Shaping a minibinder for a YCII-related protein from Triparma

How can one small protein cover exposed nonpolar side chains while also satisfying charges of both signs right beside them? That is the problem posed by this site on a YCII-related domain-containing protein from Triparma, where a helical stretch of mixed character lies next to a largely polar loop. All structures and binding effects described here are computed, and none has been checked by experiment.

Target sequence: MNQALSRVARVSVMVLSRRAFSAPPAPVPHYILTYPYPPTILEDRVPHRPGHVGLAKQHKAAGTLLYAGGLSSPLSSTSNRELPTEGVFLFNCEKAAEEFIEDDPYVKSGVVDRAGITIREWACVVTP

Starting minibinder, 86 residues: SLKLELEKKIKLKFNGKDLEGILKVEIFEDYMFLKLKNDNLEFLMDVLFDDKGDIEQVNFAADEDVDASEIKEQLIEIAKEIKKKN

Structure prediction before any mutation:
């Protein structure tokens, strides 16, 4: 009958407290930028990768780029997991993702086909 | 921009035998590209280094029907050696 025990603020985990939980904050929009990589990406990007990594570091330092990396083929595949087939970049600001595309040596050089690039909104509800 | 380019003939272990080829290395501040090639085979690697000079990320490509794990490991060690000298 003491449902209250569950609602008192206890640890940061889901705690059984009647009023301890304020309304959770509205989901913070995140933006997933995806680049398609050609099969030849490792060699094609060589002259442009320092500028690309530098751009990523600038956006990370600015607090707008949260994660960046490459995706392999699906894990159900037995093919080469060490060859990236896509670049994926998680931003917290749509304008920053757009600026990243405009500034990126991979895009300016044509190594990454601009027409295949997408930005999608991710409504994050579970965050660290 | 490119800091240094190296090219040399090397011999690596490959499935119990010696593989001979030309190793080309392009070295940047935080990044290194390695290409090992002979008449029959080609291996590509890039390496991203952190601020301490340790390897942060490795990408690697070889022909699909080739068990290239031994070559990959040797190229990683070569990359570490080159990074320490530069």
């Amino acid at each position: 009958m003491n449902q209250a025990l569950s609602r008192v603020a206890r640890v940061s985990v889901m705690v059984l407290s009647r009023r301890a939980f304020s309304a959770p904050p509205a989901p913070v929009p995140h933006y997933i930028l995806t680049y398609p990589y050609p099969p030849t990406i490792l060699e094609d990007r060589v002259p442009h990768r320092p500028g690309h990594v530098g751009l990523a570091k600038q956006h990370k330092a600015a607090g707008t780029l949260l994660y960046a990396g490459g995706l392999s083929s699906p894990l159900s595949s037995t093919s080469n997991r060490e060859l990236p087939t896509e670049g994926v970049f998680l931003f917290n600001c749509e304008k920053a993702a757009e600026e990243f595309i405009e500034d990126d040596p991979y895009v300016k050089s044509g190594v990454v086909d601009r027409a295949g690039i997408t930005i999608r909104e991710w409504a994050c509800v579970v965050t660290p | 921009s490119l800091k240094l380019e190296l090219e040399k003939k090397i011999k690596l272990k490959f499935n119990g035998k010696d593989l001979e080829g030309i190793l080309k290395v392009e070295i940047f501040e935080d990044y290194m590209f390695l290409k090992l090639k002979n008449d029959n085979l080609e291996f590509l690697m890039d390496v991203l280094f952190d601020d301490k000079g340790d390897i942060e990320q490795v990408n690697f490509a070889a022909d699909e029907d080739v068990d290239a794990s031994e070559i990959k490991e040797q190229l990683i060690e070569i990359a570490k050696e080159i990074k320490k000298k530069n």

The starting binder meets the target mainly through its strands. Its Phe28, Tyr31 and Phe33 gather around target Val46, while its Asp30, Lys35, Asp46 and Lys72 form salt bridges. Each round mutates the working design, meaning the best so far, and is compared with it. Mutations carry forward only where stated.

Round 1. What happens on changing binder phenylalanine 28 to tyrosine, tyrosine 31 to lysine and alanine 61 to valine?

Result: Predicted affinity falls sharply. Phe28 and Tyr31 originally cover target Val46 and Pro50, with Tyr31 also against Arg49, while Ala61 only grazes the target. The variant cannot be placed reliably. A lysine beside target Arg49 may be unfavorable, but the three effects cannot be separated.

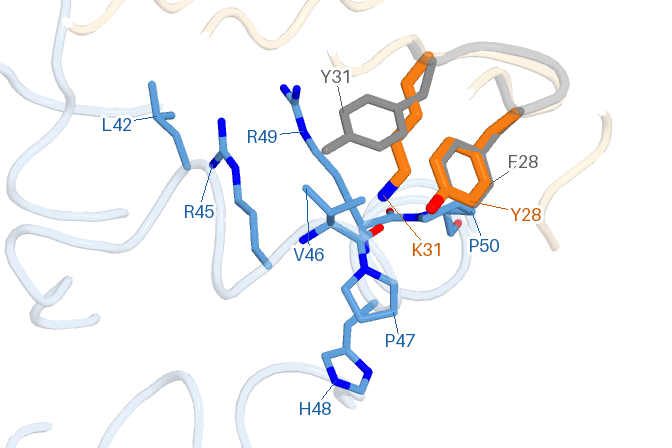
Tyrosine 31 to lysine and phenylalanine 28 to tyrosine are laid onto the earlier pose, with old side chains gray, new ones orange, and target residues including Val46, Arg49 and Pro50 blue. The close-ups each come from a single predicted structure, whose polar contacts are dashed; the text counts only contacts that most of the models share.

Round 2. What does changing binder lysine 35 to glycine do?

Result: It is predicted to weaken binding greatly. Glycine cannot keep the lysine's salt bridge to target Glu43, and no dependable complex emerges. Its flexibility may also unsettle the strand.

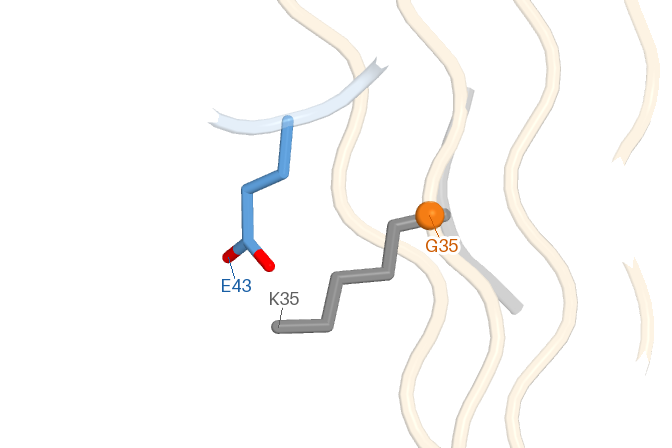
Lysine 35 to glycine is shown with target Glu43.

Round 3. How does binder lysine 35 to phenylalanine fare?

Result: Computed binding goes far down, and the binder's position becomes uncertain. Phenylalanine is bulky and suits strands but cannot form a salt bridge with target Glu43, which suggests that size alone does not replace the lysine.

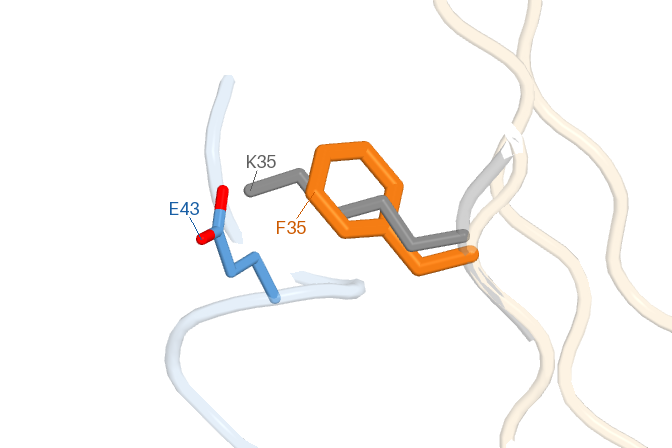
Lysine 35 to phenylalanine appears beside target Glu43.

Round 4. What follows from binder glutamate 26 to arginine?

Result: Predicted affinity is about unchanged. Arginine keeps the contact with target Val46 and adds a salt bridge to Glu43, while binder Phe60 loses its backbone hydrogen bond to target Glu82. Gain and loss may cancel, and the mutation is not kept.

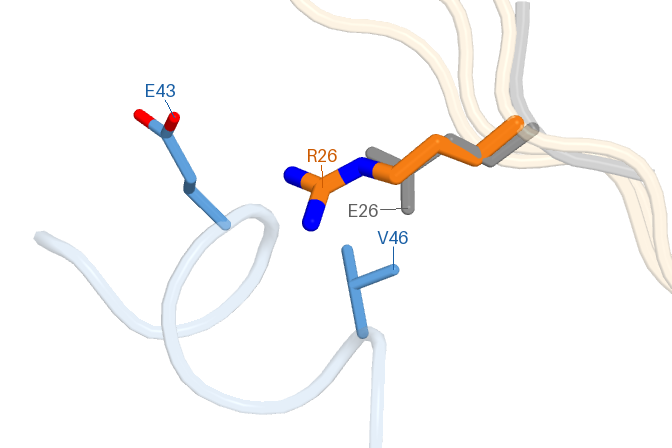
Glutamate 26 to arginine is shown with target Glu43 and Val46.

Round 5. What about binder phenylalanine 33 to leucine, lysine 35 to arginine and phenylalanine 60 to tyrosine?

Result: The set is predicted to be very damaging. Beforehand, Phe33 rests on target Glu43 and Val46, Lys35 pairs with Glu43, and the Phe60 backbone bonds to Asn80 and Glu82. The substitutions look conservative, yet they leave no trustworthy pose from which to assign blame.

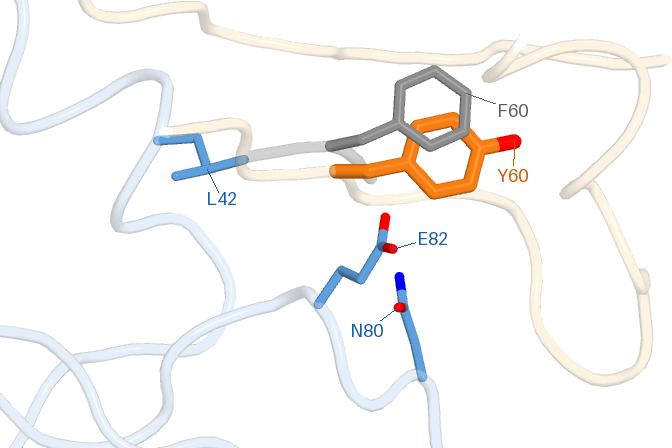
Phenylalanine 60 to tyrosine appears with target Leu42, Asn80 and Glu82.

Round 6. How does the binder respond to lysine 72 to glutamate?

Result: It is predicted to bind worse. Lys72, on the binder's helix, lies against target Glu82 and forms a salt bridge with it. Reversing the charge probably turns attraction into repulsion, though the new arrangement is unresolved.

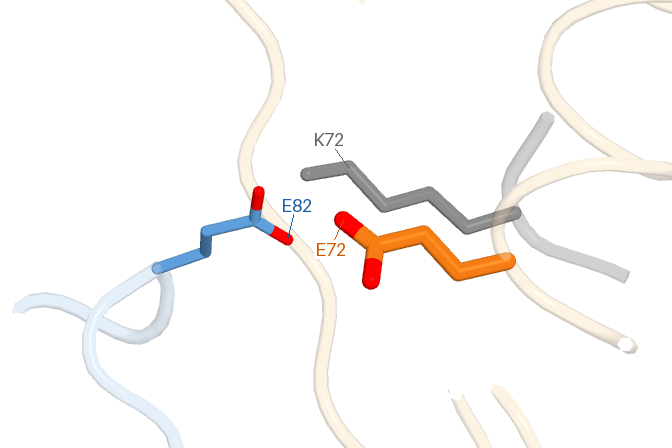
Lysine 72 to glutamate is shown with target Glu82.

Round 7. What is the effect of binder phenylalanine 33 to isoleucine?

Result: Predicted affinity falls steeply, with no well-defined complex. Isoleucine is also nonpolar, so the contact with target Glu43 and Val46 seems to need the ring's reach or flat face.

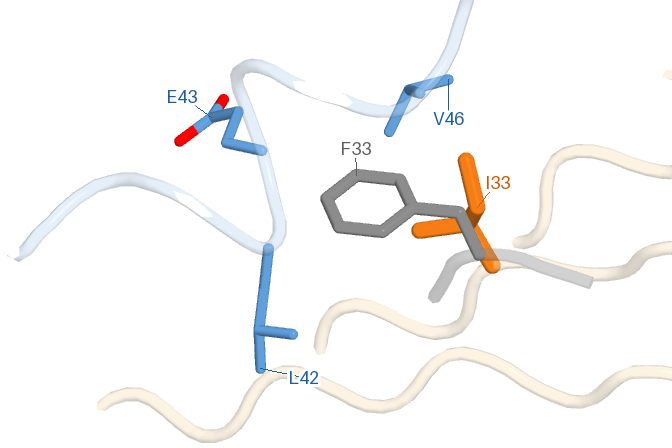
Phenylalanine 33 to isoleucine appears with target Leu42, Glu43 and Val46.

Round 8. What comes of binder leucine 48 to phenylalanine?

Result: The mutation is predicted to be tolerated, without gain, and is not kept. The side chain trades target Val53 for Arg49, and binder Leu44 picks up target Leu42. However, binder Tyr31 leaves target Val46 and Pro50, and binder Asp46 loses its bridge to Arg49.

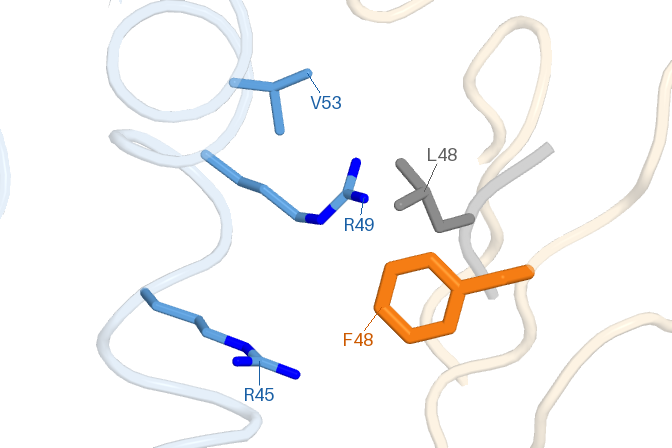
Leucine 48 to phenylalanine is shown with target Arg45, Arg49 and Val53.

Round 9. What happens with binder aspartate 30 to asparagine, lysine 35 to arginine and aspartate 51 to glutamate?

Result: Computed binding goes down, and the pose is unreliable. Asparagine removes the charge that pairs with target Lys57, and arginine may alter the bridge to target Glu43. Either could matter, while binder Asp51 has no consistent contact to lose.

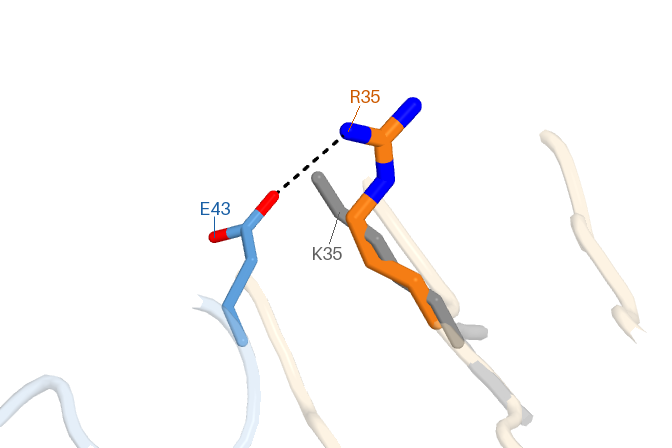
Lysine 35 to arginine appears beside target Glu43.

Round 10. How do binder lysine 35 to isoleucine, leucine 44 to glutamate and lysine 72 to arginine fare?

Result: Together they are predicted to weaken binding severely. The new contacts cannot be read, but isoleucine cannot bridge to target Glu43, and an acid replaces a leucine that brushes target Leu42 and Glu43. Both are plausible costs, whereas arginine retains the charge facing target Glu82.

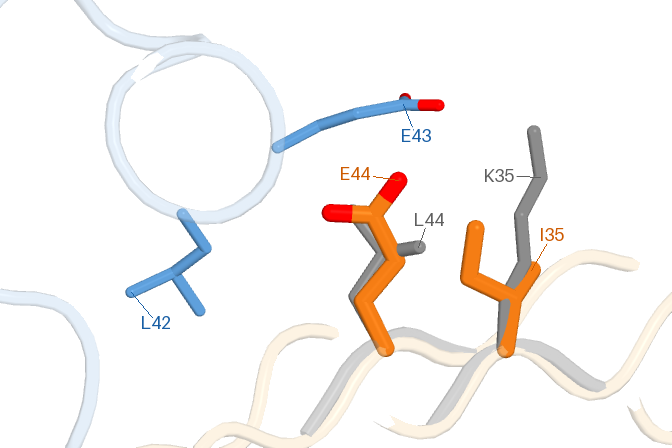
Leucine 44 to glutamate and lysine 35 to isoleucine are laid onto the earlier pose beside target Leu42 and Glu43.

Round 11. What does binder asparagine 59 to isoleucine do?

Result: Predicted affinity rises sharply, and this becomes the working design. Asparagine touches target Leu42 and Pro84, whereas isoleucine settles on Leu42. Target Glu82 loses its backbone hydrogen bond with binder Phe60 and its packing with Lys72, though the salt bridge stays. A branched, nonpolar side chain that favors strands probably suits Leu42 better than an amide, which is costly to take out of water.

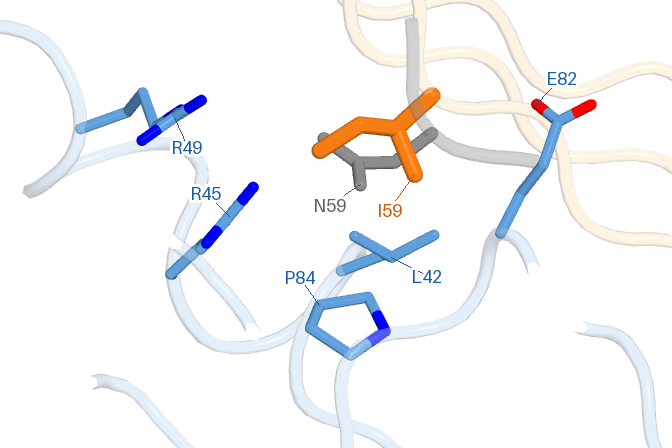
Asparagine 59 to isoleucine is shown with target Leu42, Glu82 and Pro84.

Round 12. What about binder phenylalanine 28 to tyrosine on its own?

Result: The variant is predicted to bind worse. Both rings lie on target Val46 and Pro50, so the contacts do not explain the difference.

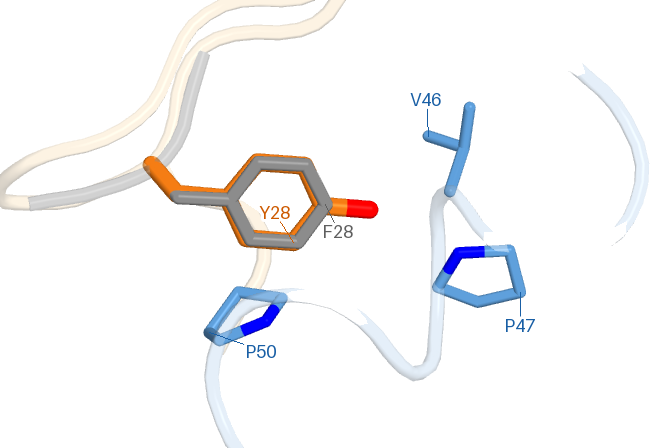
Phenylalanine 28 to tyrosine appears with target Val46, Pro47 and Pro50.

Round 13. What follows from binder glutamate 26 to alanine, tyrosine 31 to histidine and aspartate 46 to proline?

Result: Computed binding goes down steeply, leaving no credible pose. Two side chains touching target Val46 shrink, and the acid bridging target Arg45 and Arg49 disappears. Proline may also disrupt the strand, but no single cause is isolated.

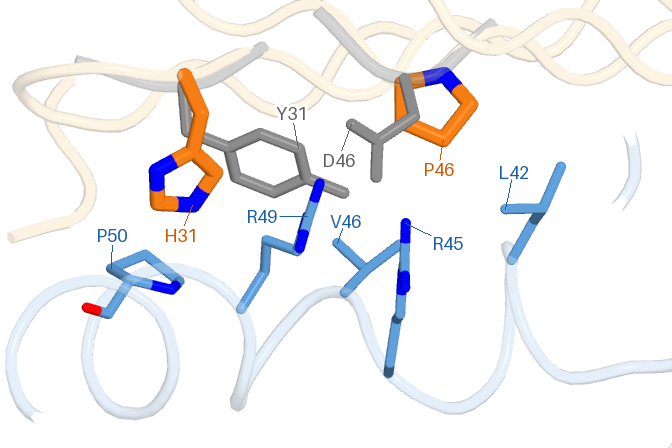
Tyrosine 31 to histidine and aspartate 46 to proline are laid onto the earlier pose near target Arg45, Val46 and Arg49.

Round 14. What comes of binder glutamate 26 to lysine, isoleucine 59 to methionine and glutamate 64 to tyrosine?

Result: Predicted affinity falls. Lys26 only skims target Val46, and Tyr64 loses the glutamate's faint contact with target Ser79. Flexible Met59 merely brushes target Leu42, which also loses its packing with binder Phe33. Looser coverage of that leucine may contribute.

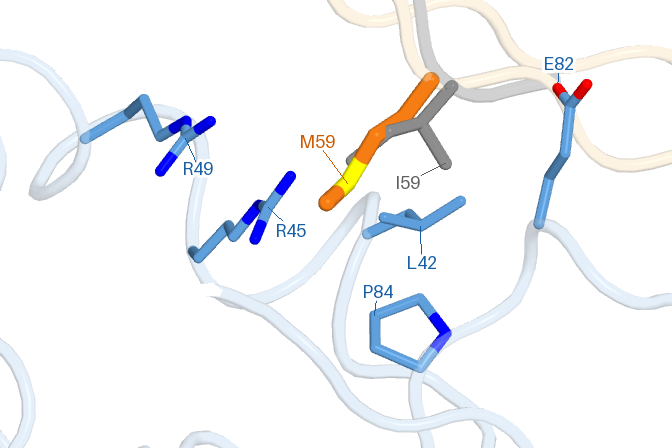
Isoleucine 59 to methionine is shown with target Leu42, Arg45, Glu82 and Pro84.

Round 15. How does binder leucine 48 to glutamate fare?

Result: It is predicted to weaken binding. The side chain gives up target Val53 for a salt bridge with Arg49, while binder Asp46 loses its own bridge to that arginine. A nonpolar contact is apparently spent just to move a charge pair.

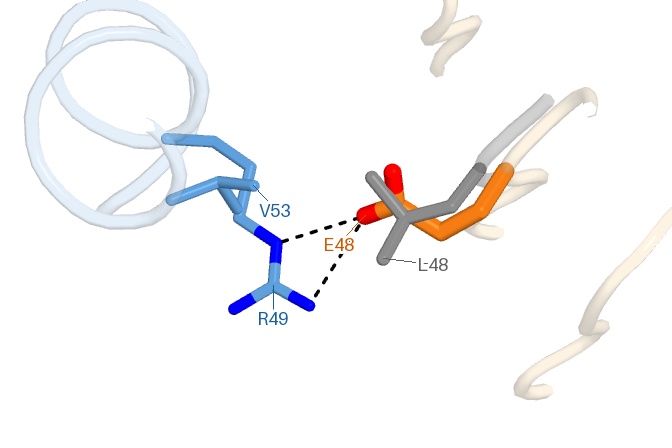
Leucine 48 to glutamate appears with target Arg49 and Val53.

Round 16. What happens with binder glutamate 26 to serine, phenylalanine 28 to tyrosine and lysine 72 to arginine?

Result: The set is predicted to be advantageous, and all three join the working design. Ser26 has less contact with target Val46, Tyr28 still covers Val46 and Pro50, and Arg72 keeps the bridge to Glu82. The backbone of binder Ala62 gains a hydrogen bond to target Asn80. Since Tyr28 alone is unfavorable, the benefit probably comes from the other mutations or from the combination.

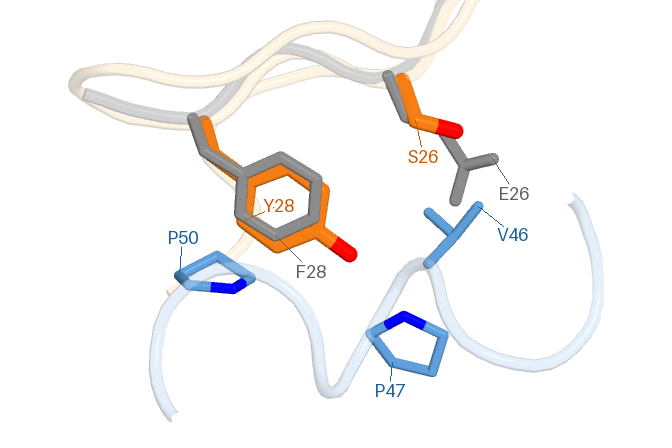
Phenylalanine 28 to tyrosine and glutamate 26 to serine are shown with target Val46, Pro47 and Pro50.

Round 17. What about binder leucine 44 to isoleucine, aspartate 63 to glutamate and arginine 72 to histidine?

Result: This variant is predicted to bind much worse. Ile44 keeps target Leu42 and adds Glu43, but binder Phe33 slips off Leu42. Position 63 makes no lasting contact either way. Histidine, usually neutral, loses the bridge to target Glu82, a likely cost given round 6.

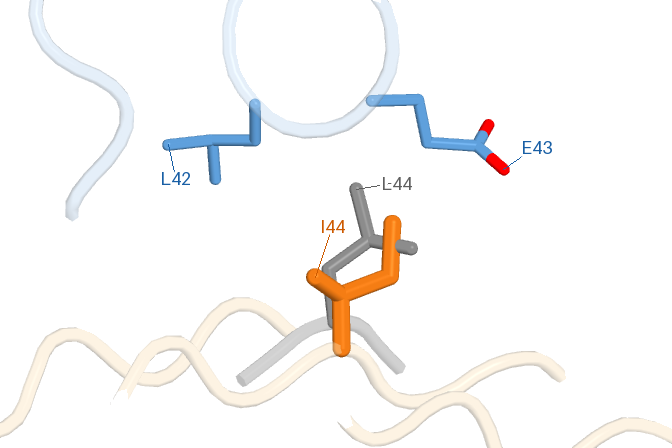
Leucine 44 to isoleucine appears with target Leu42 and Glu43.

Round 18. What is the effect of binder tyrosine 31 to tryptophan, alanine 62 to glutamine and glutamate 64 to tyrosine?

Result: Predicted affinity falls a long way. Trp31 keeps the same partners, but Gln62 loses the backbone bond to target Asn80, and Tyr64 loses the hydrogen bonds that Glu64 now makes to target Thr78 and Ser79. Binder Leu48 also leaves target Val53. New contacts from binder Asp46 to target Leu42 and binder Phe60 to target Asn80 apparently do not compensate.

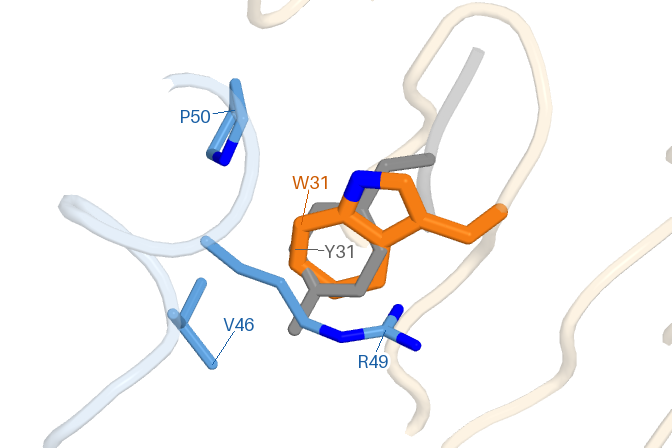
Tyrosine 31 to tryptophan is shown with target Val46, Arg49 and Pro50.

Round 19. What does binder aspartate 46 to glutamate do?

Result: Computed binding goes down. Both acids bridge target Arg45 and Arg49, but with glutamate, binder Leu48 loses target Val53. The extra methylene may shift the neighboring packing.

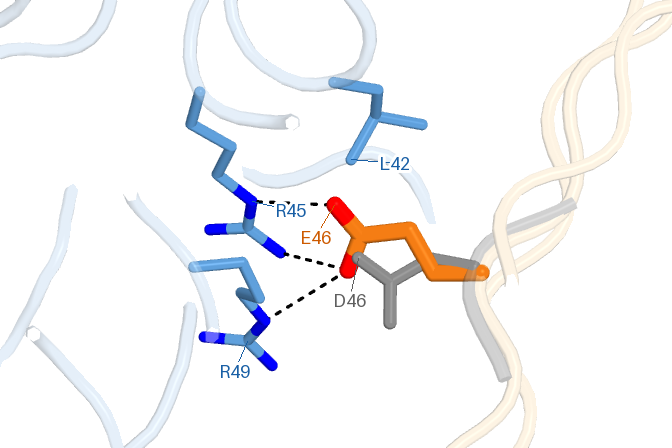
Aspartate 46 to glutamate appears with target Leu42, Arg45 and Arg49.

The best design overall comes from round 16 and is predicted to bind far better than the start, with a confidently modeled interface. It carries glutamate 26 to serine, phenylalanine 28 to tyrosine, asparagine 59 to isoleucine and lysine 72 to arginine.

Final sequence: SLKLELEKKIKLKFNGKDLEGILKVSIYEDYMFLKLKNDNLEFLMDVLFDDKGDIEQVIFAADEDVDASEIREQLIEIAKEIKKKN

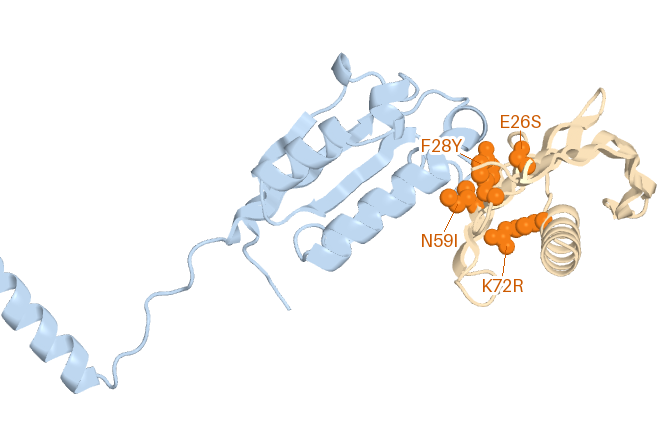
The whole final complex shows the target in pale blue and the binder in pale orange, with side chains that differ from the start as orange spheres.

For this target, the predictions favor a closely fitted nonpolar center. Binder Ile59 against target Leu42 gives the clearest single gain, with binder Phe33 and Leu44 covering the same leucine. Aromatic rings at binder positions 28, 31 and 33 surround target Val46, and binder Leu48 meets target Val53.

Around that center, they favor matched charges: binder Lys35 for target Glu43, the short acid Asp46 for target Arg45 and Arg49, and lysine or arginine at binder position 72 for target Glu82. In the final model, binder Glu64 and the nearby backbone hydrogen-bond to the target loop from Thr78 to Glu82.

The predictions argue against removing those charges, replacing the ring at binder position 33 with an aliphatic side chain, lengthening the acid at 46 or placing a competing acid at 48. An added salt bridge is not enough by itself: those formed from binder positions 26 and 48 each come with a loss elsewhere and bring no predicted gain.